The binder in this study covers a patch of loops and short helical stretches on a bacterial PAS/PAC sensor protein, where several acidic side chains surround a phenylalanine. The binder is a nanobody. Every structure and outcome here is an in silico prediction, with binding judged by a model's score for the interface.

Target sequence: MMVNDQVMGSLIEQNPDAMIFADTDGKILVWNEAAQRVFGFTKDEAIGESLDIIIPEKLRGPHWRGYDEAIKNRGTKYLGKSMPTKAIHSEGSTIYVELGFSIVLDDKNEVMGVLSSARDITKRFKEERAKREKSK

Starting nanobody: DVQLVESGGGVVQPGGSLRLSCVASGYTFSRFRFGWYRQAPGKEREKVAHIYKGGLTTYADSAKGRFTISRDESKNTVYLQMNSLRPEDTAAYYCRAWDSYTGEEYWGQGTLVTVSS

The two are predicted to dock like this:
């Protein structure tokens, strides 16, 4: 079977981790099924909105500085790395995700946007913090 | 069943203000997300503003800086404050309530806003 656009789309949509693609302005263009489960926004709610909708207000400044730096460099020093990151769920609660991301380039090496993957680690993160606090 | 009743529409001159209200009944208000949409004659219905449970608000580009959506849990009411109104804001405005988890969705009957000199 040849891999076509339908297969590629299904690989993103059905990925067990949240998959989010945003343009160079941070506007969400791709929001898969797992992104809805993790962050609570439906595709119709997220597409066209800023990544701000899932970023805690205090973290937006640092986030956008890092975003702009990654685009400027046409790459990221975080390729292949994952980072625990605080995020906001559509219901207003704080969640923690293990975030990975990469810069997506076109065939002329121009930046198309940023691909992000996220796995909900809220339960693990809170349990580890609780153990650390009680063991003192 | 949920019922949504809009009010506050009317005729106003350009530059004027109106506050729309949407009273929700027959359900638990806090479970739903809310939005205002509008439809001008011959046009498709379009988003104006959304408000989410955690206080996040999002706006269509045409509304940013002029319109403010808010909710009052004690009155089961969602508001749209519209300032600096323009003739192109003339439309029927609809309140929408939805629950993304269950797929439930409700619409009000609409309230007409006319902006003309």
């Amino acid at each position: 079977m040849m891999v076509n656009d339908q297969v590629m789309g299904s690989l993103i949509e059905q990925n067990p981790d949240a998959m989010i693609f945003a343009d160079t302005d941070g506007k969400i263009l791709v929001w898969n099924e797992a992104a809805q489960r993790v962050f609570g926004f439906t595709k119709d709610e997220a597409i066209g909105e800023s990544l701000d909708i899932i970023i805690p207000e205090k973290l937006r400044g640092p986030h956008w500085r890092g975003y702009d730096e990654a685009i400027k460099n046409r790459g990221t020093k975080y390729l292949g790395k994952s980072m625990p990151t605080k995020a906001i769920h559509s219901e207003g609660s704080t969640i923690y995700v293990e975030l990975g991301f990469s810069i997506v380039l076109d065939d002329k090496n121009e930046v198309m946007g940023v691909l992000s993957s996220a796995r909900d680690i809220t339960k693990r993160f809170k349990e580890e913090r609780a153990k650390r606090e009680k063991s003192k | 069943d949920v019922q949504l009743v809009e009010s506050g529409g009317g005729v106003v001159q350009p530059g004027g203000s109106l506050r729309l209200s949407c009273v929700a009944s027959g359900y638990t208000f806090s479970r739903f997300r809310f939005g205002w949409y509008r439809q001008a004659p011959g046009k498709e219905r379009e988003k104006v503003a959304h408000i989410y449970k955690g206080g996040l608000t999002t706006y269509a580009d045409s509304a940013k800086g002029r319109f403010t959506i808010s909710r009052d849990e004690s009155k089961n009411t969602v508001y749209l404050q519209m300032n600096s109104l323009r003739p192109e804001d003339t439309a029927a405005y609809y309140c929408r309530a939805w629950d993304s988890y269950t797929g439930e969705e409700y619409w009000g009957q609409g309230t007409l806003v006319t902006v003309s000199s």

Residues are numbered sequentially along each chain, without an antibody numbering scheme. Substitutions are always in the nanobody, and the residues they contact belong to the target. Each step modifies the current lead, the best design so far, and is compared with it.

At the start, the nanobody's Arg33, in CDR1, forms salt bridges with the target's Glu45 and Glu91 and hydrogen bonds with Ser90 and the Gly40 backbone. CDR2 lies over the target's Phe41, CDR3 meets Glu45, and framework Lys47 pairs with Glu49.

## Step 1: positions 54, 58 and 98

We begin with p.Gly54Asn and p.Thr58His in CDR2 and p.Trp98Ile in CDR3. Gly54 grazes the target's Ser90–Gly92 stretch, Thr58 rests on Glu49, and Trp98 lies against Glu45 and hydrogen-bonds to it.

The variant is far inferior by the score, and the model cannot place it reliably. Isoleucine cannot supply tryptophan's hydrogen bond, which may contribute.

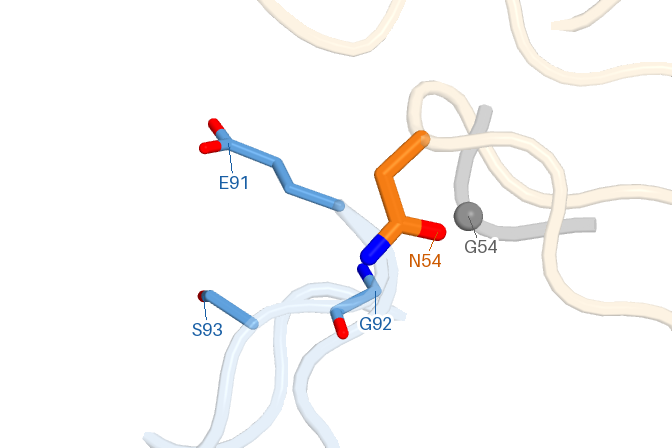
Close-up of p.Gly54Asn near Glu91, Gly92 and Ser93, with the old side chain gray, the new one orange and target residues blue. The close-ups each come from a single predicted structure, whose polar contacts are dashed; only those that persist from model to model count as bonds in the text.

## Step 2: positions 52 and 54

Next, p.Tyr52Phe removes a hydroxyl from the CDR2 ring that sits against the target's Phe41 and Glu45, while p.Gly54Thr adds a side chain beside Glu91.

Together they are predicted to impair binding severely. No dependable pose emerges, so contacts cannot explain why such modest changes cost so much.

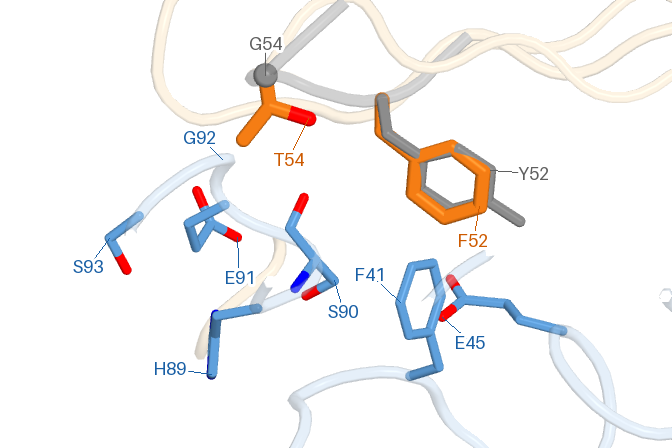
Overlay of p.Tyr52Phe and p.Gly54Thr on the earlier pose, near target Phe41, Glu45 and Glu91.

## Step 3: positions 52, 54 and 98

The same pair, p.Tyr52Phe and p.Gly54Thr, now comes with p.Trp98Tyr, replacing the indole that contacts the target's Glu45.

This combination is superior by the score and becomes the current lead. Phe52 keeps the contacts with Phe41 and Glu45, Thr54 settles against Glu91, and Tyr98 hydrogen-bonds to Gln36 while resting on Thr42. The nanobody's Lys47 gains hydrogen bonds to the target backbone at Asp44 and Ile47, and His50 now lies against Glu45, where Arg33 loses its packing but keeps its salt bridge.

Only Tyr98 separates this variant from step 2, so it makes the difference in this background, perhaps because its hydroxyl finds a new anchor.

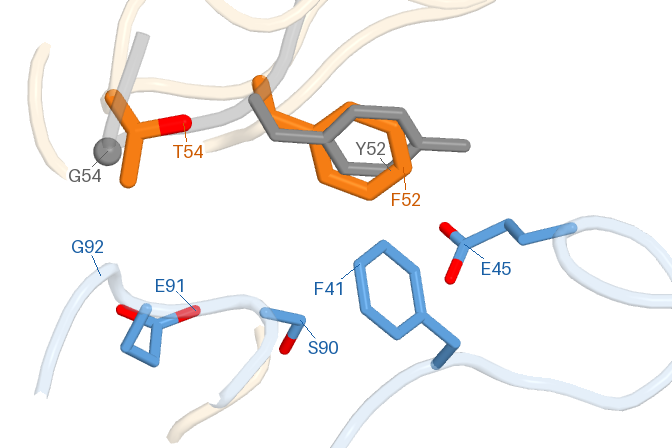
The substitutions p.Tyr52Phe and p.Gly54Thr beside target Phe41, Glu45 and Glu91.

## Step 4: positions 58, 96 and 100

Here p.Thr58Ile changes the residue on Glu49. In CDR3, p.Arg96Phe and p.Ser100Ala replace residues that, in the current lead, form a salt bridge with Glu45 and a hydrogen bond with Glu91, respectively.

The trio is predicted to impair binding. Ile58 spreads across Phe41, Glu45 and Glu49, and Ala100 still touches Glu91, but Phe96 finds no stable partner. The nanobody's Lys47 also loses its salt bridge with Glu49. Extra packing apparently does not repay the lost polar interactions.

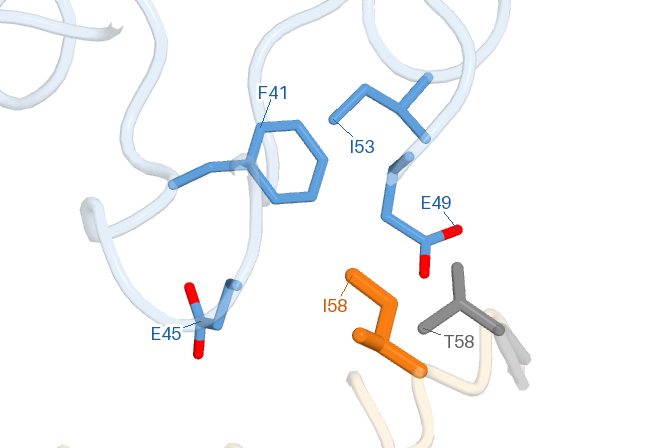
A view of p.Thr58Ile among target Phe41, Glu45, Glu49 and Ile53.

## Step 5: positions 31, 53 and 56

In CDR1, p.Arg31Leu alters a residue with no lasting target contact. In CDR2, p.Lys53Ile replaces a salt-bridge partner of Glu91, and p.Leu56Phe enlarges a side chain lying on Phe41.

The score falls steeply, with no trustworthy pose. Removing two positive charges plausibly weakens attraction to this acidic patch.

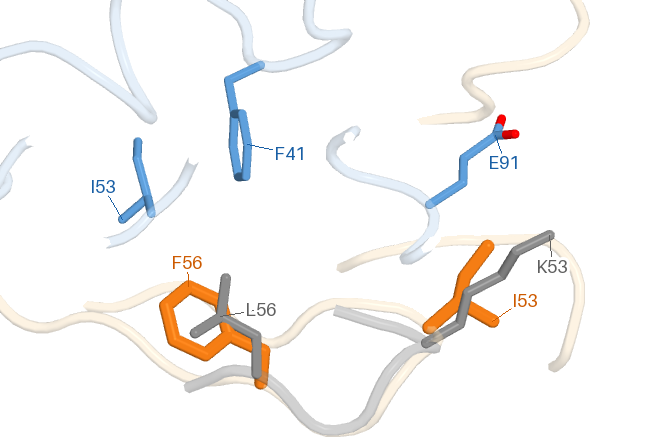
Shown are p.Leu56Phe and p.Lys53Ile with target Phe41, Ile53 and Glu91.

## Step 6: positions 54, 58 and 98

This variant carries p.Thr54Gly, p.Thr58Asn and p.Tyr98Ile. The threonines rest on Glu91 and Glu49, respectively, and Tyr98 contacts Gln36 and Thr42.

It proves far inferior by the score and cannot be positioned with confidence. As in step 1, isoleucine leaves position 98 without a ring or hydrogen-bond donor, though both variants also change positions 54 and 58.

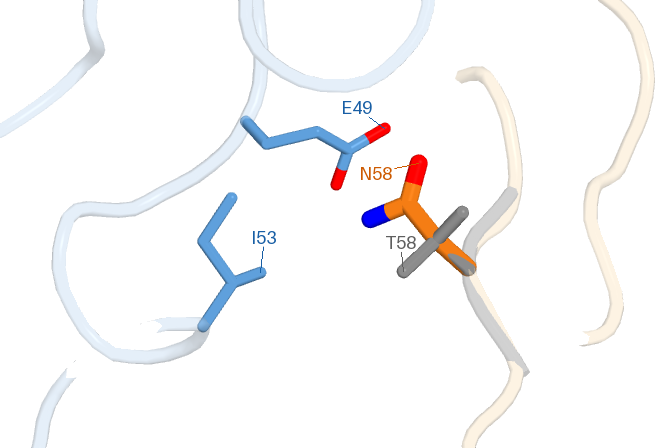
Overlay of p.Thr58Asn on the earlier pose, near target Glu49 and Ile53.

## Step 7: positions 33, 50 and 58

With p.Arg33Tyr, the arginine linking Glu45 and Glu91 becomes aromatic. Alongside it, p.His50Leu and p.Thr58His change CDR2 residues lying on Glu45 and Glu49.

A large impairment of binding is predicted, and the pose is uncertain. Tyrosine can donate a hydrogen bond but cannot balance a carboxylate's charge, making position 33 a reasonable suspect.

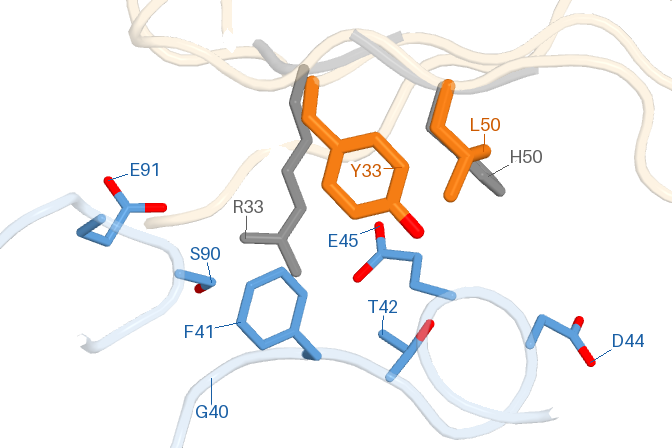
Overlay of p.Arg33Tyr and p.His50Leu on the earlier pose, near target Gly40, Glu45 and Glu91.

## Step 8: positions 53 and 59

Both substitutions lie in CDR2: p.Lys53Arg exchanges the positive residue paired with Glu91, and p.Tyr59Glu replaces a ring that only brushes Glu49.

The pair is predicted to improve binding, and the variant takes over as the current lead. Arg53 keeps the salt bridge and also lies against Glu91, while Glu59 stays marginal. Arginine's broad, flat guanidinium group may suit the carboxylate better, although neither substitution is tested alone.

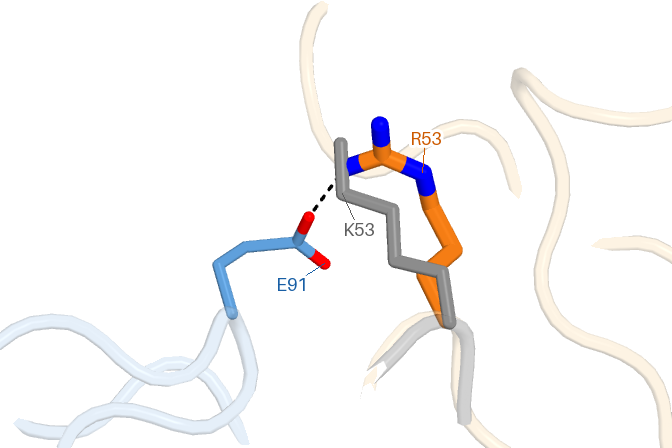
The substitution p.Lys53Arg beside target Glu91.

## Step 9: positions 33 and 100

Now p.Arg33Asn shortens and neutralizes the residue contacting Gly40, Glu45, Ser90 and Glu91. Meanwhile, p.Ser100Lys puts a charge in place of the serine hydrogen-bonded to Glu91.

By the score, this is far inferior. The pose shifts: Asn33 hydrogen-bonds to Glu45, and Lys100 takes over much of the arginine's role, bonding to the Gly40 backbone and Ser90 and pairing with Glu91. The nanobody's His50 and Thr58 gain hydrogen bonds to Glu49, but Lys47 loses its hold on the backbone of Asp44 and Glu45. Supplying the charge from another loop seems not to preserve the fit.

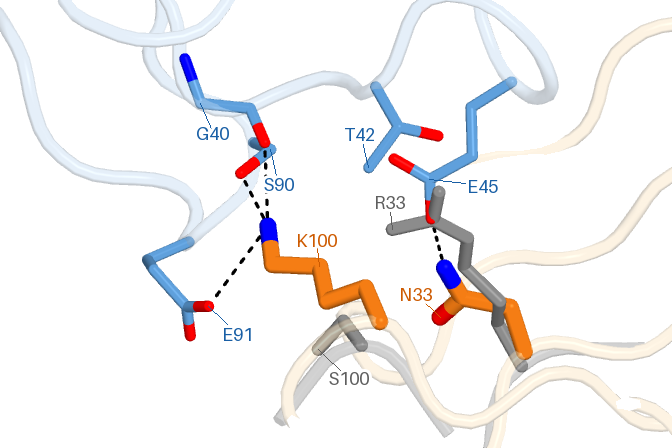
The substitutions p.Ser100Lys and p.Arg33Asn near target Gly40, Glu45 and Glu91, with the old binder laid onto the new pose.

## Step 10: positions 52, 96 and 100

The substitutions are p.Phe52Asp, at the ring on Phe41 and Glu45; p.Arg96Tyr, at a salt bridge with Glu45; and p.Ser100Gly, at a hydrogen bond with Glu91.

They are predicted to impair binding sharply, and no convincing complex forms in the model. Adding a negative charge near Glu45 while removing a positive one probably favors repulsion.

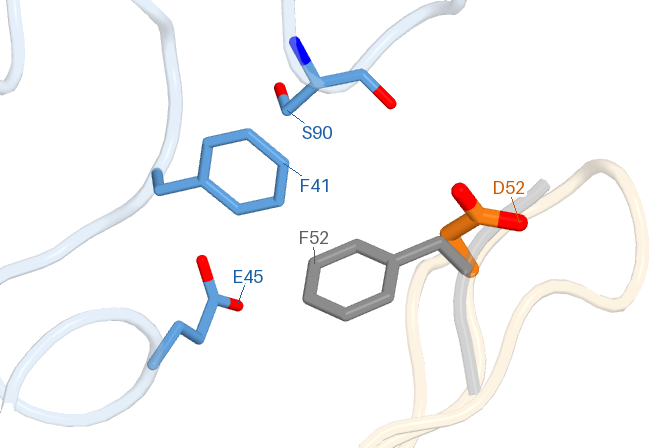
Overlay of p.Phe52Asp on the earlier pose, near target Phe41, Glu45 and Ser90.

## Step 11: positions 50, 54 and 58

Across CDR2, p.His50Lys, p.Thr54Asn and p.Thr58Leu replace residues resting on Glu45, Glu91 and Glu49, respectively.

The result scores far below the current lead and lacks a reliable pose. Contacts offer no explanation, but an added positive charge is evidently no guarantee, even beside a glutamate.

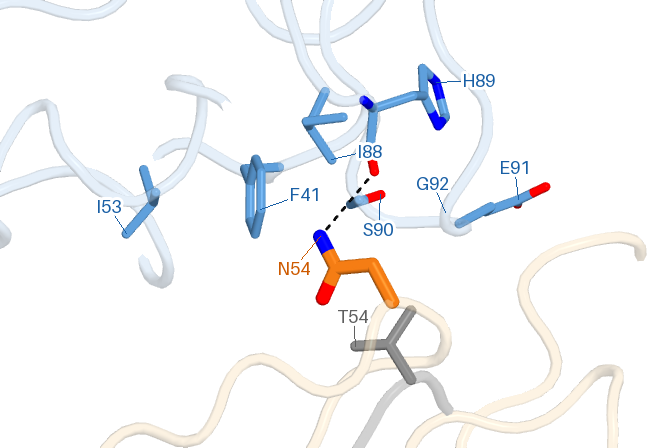
Close-up of p.Thr54Asn near target Phe41, Ser90 and Glu91.

## Step 12: positions 53 and 98

Histidine enters twice: p.Arg53His at the salt bridge with Glu91, and p.Tyr98His at the contact with Gln36 and Thr42.

Binding is predicted to be greatly impaired, with placement unresolved. Histidine is shorter than either residue and mostly uncharged at neutral pH, so it may reproduce neither interaction.

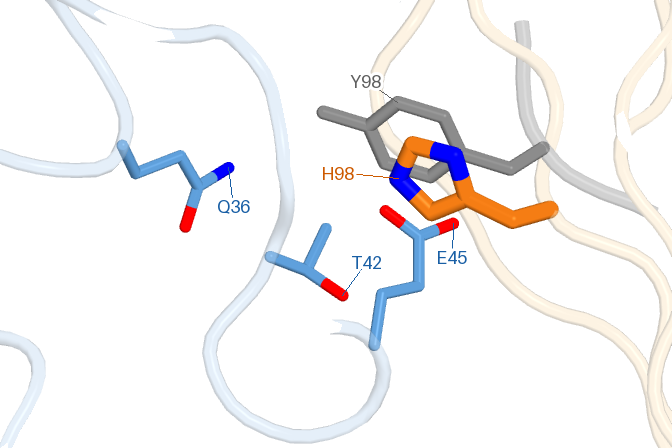
A view of p.Tyr98His with target Gln36, Thr42 and Glu45.

## Step 13: positions 33, 52 and 53

Here p.Arg33Ile and p.Arg53Phe make two partners of Glu91 hydrophobic, while p.Phe52Met puts a flexible chain in place of the ring on Phe41 and Glu45.

The variant is inferior by a wide margin in the score, and its pose cannot be trusted. Nonpolar side chains would likely cover the glutamates without compensating their charge.

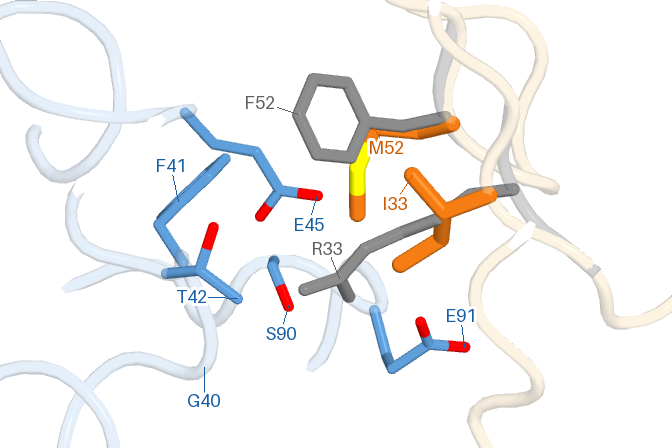
Overlay of p.Arg33Ile and p.Phe52Met on the earlier pose, near target Phe41, Glu45 and Glu91.

## Step 14: positions 57, 59 and 99

Neither p.Thr57Ile in CDR2 nor p.Asp99Asn in CDR3 replaces a residue in steady contact with the target. With them, p.Glu59Tyr restores the original residue at the fringe of Glu49.

The design is superior by the score and becomes the current lead. None of the new residues gains a contact, although the nanobody's Tyr101 now rests on Glu91. Direct contacts explain little here; shedding two negative charges may ease repulsion from the acidic surface. Since Glu59 was part of the gain in step 8, that gain more likely came from Arg53.

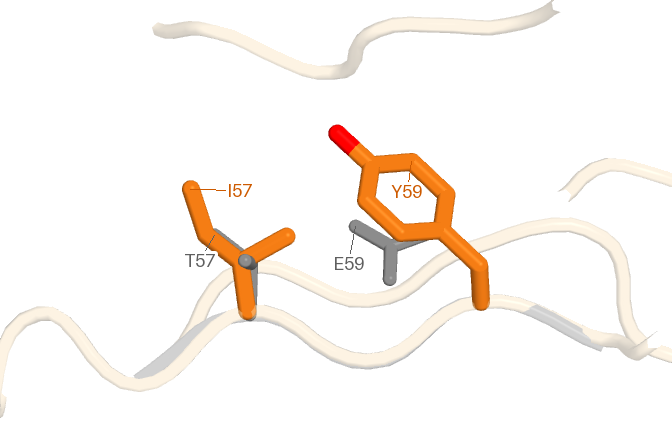
The substitutions p.Glu59Tyr and p.Thr57Ile, with no target residue close enough to draw.

## Step 15: positions 52 and 101

Two rings are exchanged: p.Phe52Ile at the contact with Phe41 and Glu45, and p.Tyr101Arg at the CDR3 contact with Glu91.

This is predicted to impair binding heavily, and the model settles on no clear pose. Branched isoleucine may fit poorly where a flat ring lay, and arginine could crowd a glutamate that already has two positive partners.

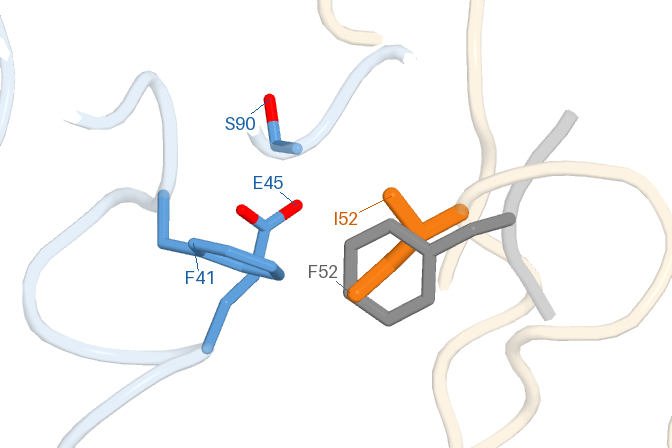
Close-up of p.Phe52Ile near target Phe41, Glu45 and Ser90.

## Step 16: positions 33, 53 and 54

All three of p.Arg33Pro, p.Arg53Asn and p.Thr54Lys replace residues touching Glu91, the arginines through salt bridges.

The score marks the variant as far inferior. The nanobody adopts a different pose, with Pro33 skimming the target's Asp52 and Arg60, and Asn53 just reaching Glu49. Lys54 lies on Gly48 and Glu49, with a backbone hydrogen bond to the latter. The two arginines probably help set the original orientation.

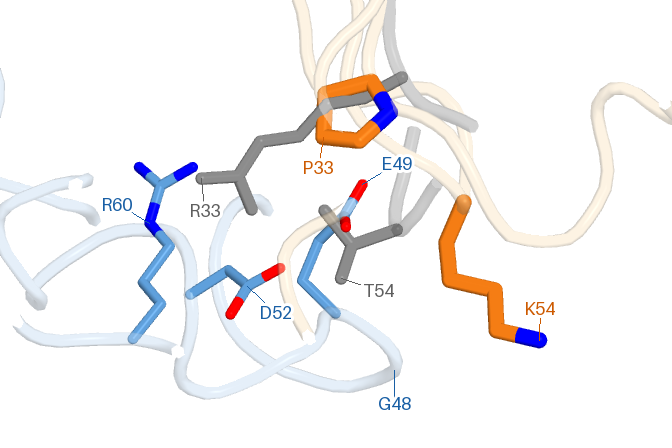
The substitutions p.Arg33Pro and p.Thr54Lys near target Gly48, Glu49, Asp52 and Arg60, with the old binder laid onto the new pose.

## Step 17: positions 33, 54 and 100

Here p.Arg33Lys retains the charge between Glu45 and Glu91, while p.Thr54Pro and p.Ser100Lys change residues that respectively rest on and hydrogen-bond to Glu91.

Predicted binding is strongly impaired. Lys33 keeps Gly40 and Glu45 but misses Ser90 and Glu91. Pro54 loses steady contact, and Lys100 merely lies against Glu91. The nanobody's Arg53 trades its salt bridge for backbone hydrogen bonds to His89 and Ser90, and Tyr101 leaves Glu91. Lysine's single amino group seems unable to span what arginine does, though proline may also distort CDR2.

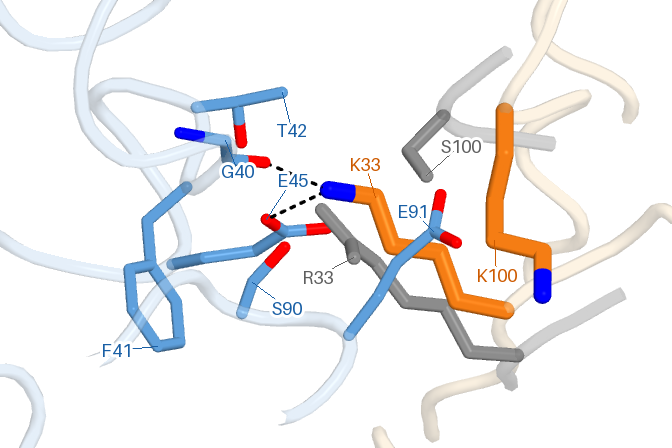
A view of p.Arg33Lys and p.Ser100Lys among target Gly40, Glu45, Ser90 and Glu91.

## The best design and what the target wants

The design from step 14 is the best overall, far superior to the start by the score and with a confidently modelled interface. It carries p.Tyr52Phe, p.Lys53Arg, p.Gly54Thr, p.Thr57Ile, p.Trp98Tyr and p.Asp99Asn.

Final nanobody: DVQLVESGGGVVQPGGSLRLSCVASGYTFSRFRFGWYRQAPGKEREKVAHIFRTGLITYADSAKGRFTISRDESKNTVYLQMNSLRPEDTAAYYCRAYNSYTGEEYWGQGTLVTVSS

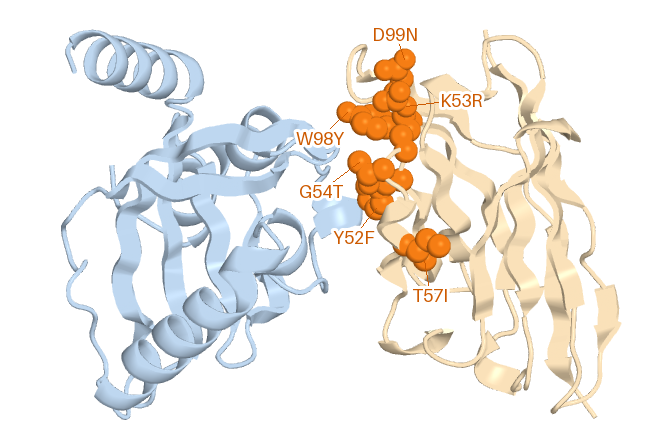
The whole final complex, with the target pale blue, the binder pale orange and side chains that differ from the start as orange spheres.

The predictions favor precisely placed positive charges. The nanobody's Arg33 spans the target's Glu45 and Glu91, backed by Arg96 on the former and Arg53 on the latter. The framework helps too: Lys47 pairs with Glu49 and bonds to the nearby backbone, Tyr37 rests on Asp44, and Asp61 pairs with the target's Lys27.

Around those charges, the favored designs have an aromatic ring at 52 and leucine at 56 over the target's Phe41, and tyrosine at 98 reaching Gln36 and Thr42. His50 lies on Glu45, Thr58 on Glu49, and small polar Thr54 and Ser100 join Tyr101 around Glu91. Neutral residues at 59 and 99 are favored together with Ile57.

Because substitutions came in groups, the cautions are provisional. The predictions argue against replacing Arg33, even with lysine, neutralizing positions 53 or 96, losing the ring at 52, or replacing Thr58. They also discourage adding positive charges indiscriminately, or trading the salt bridges to this target's glutamates for hydrophobic contact.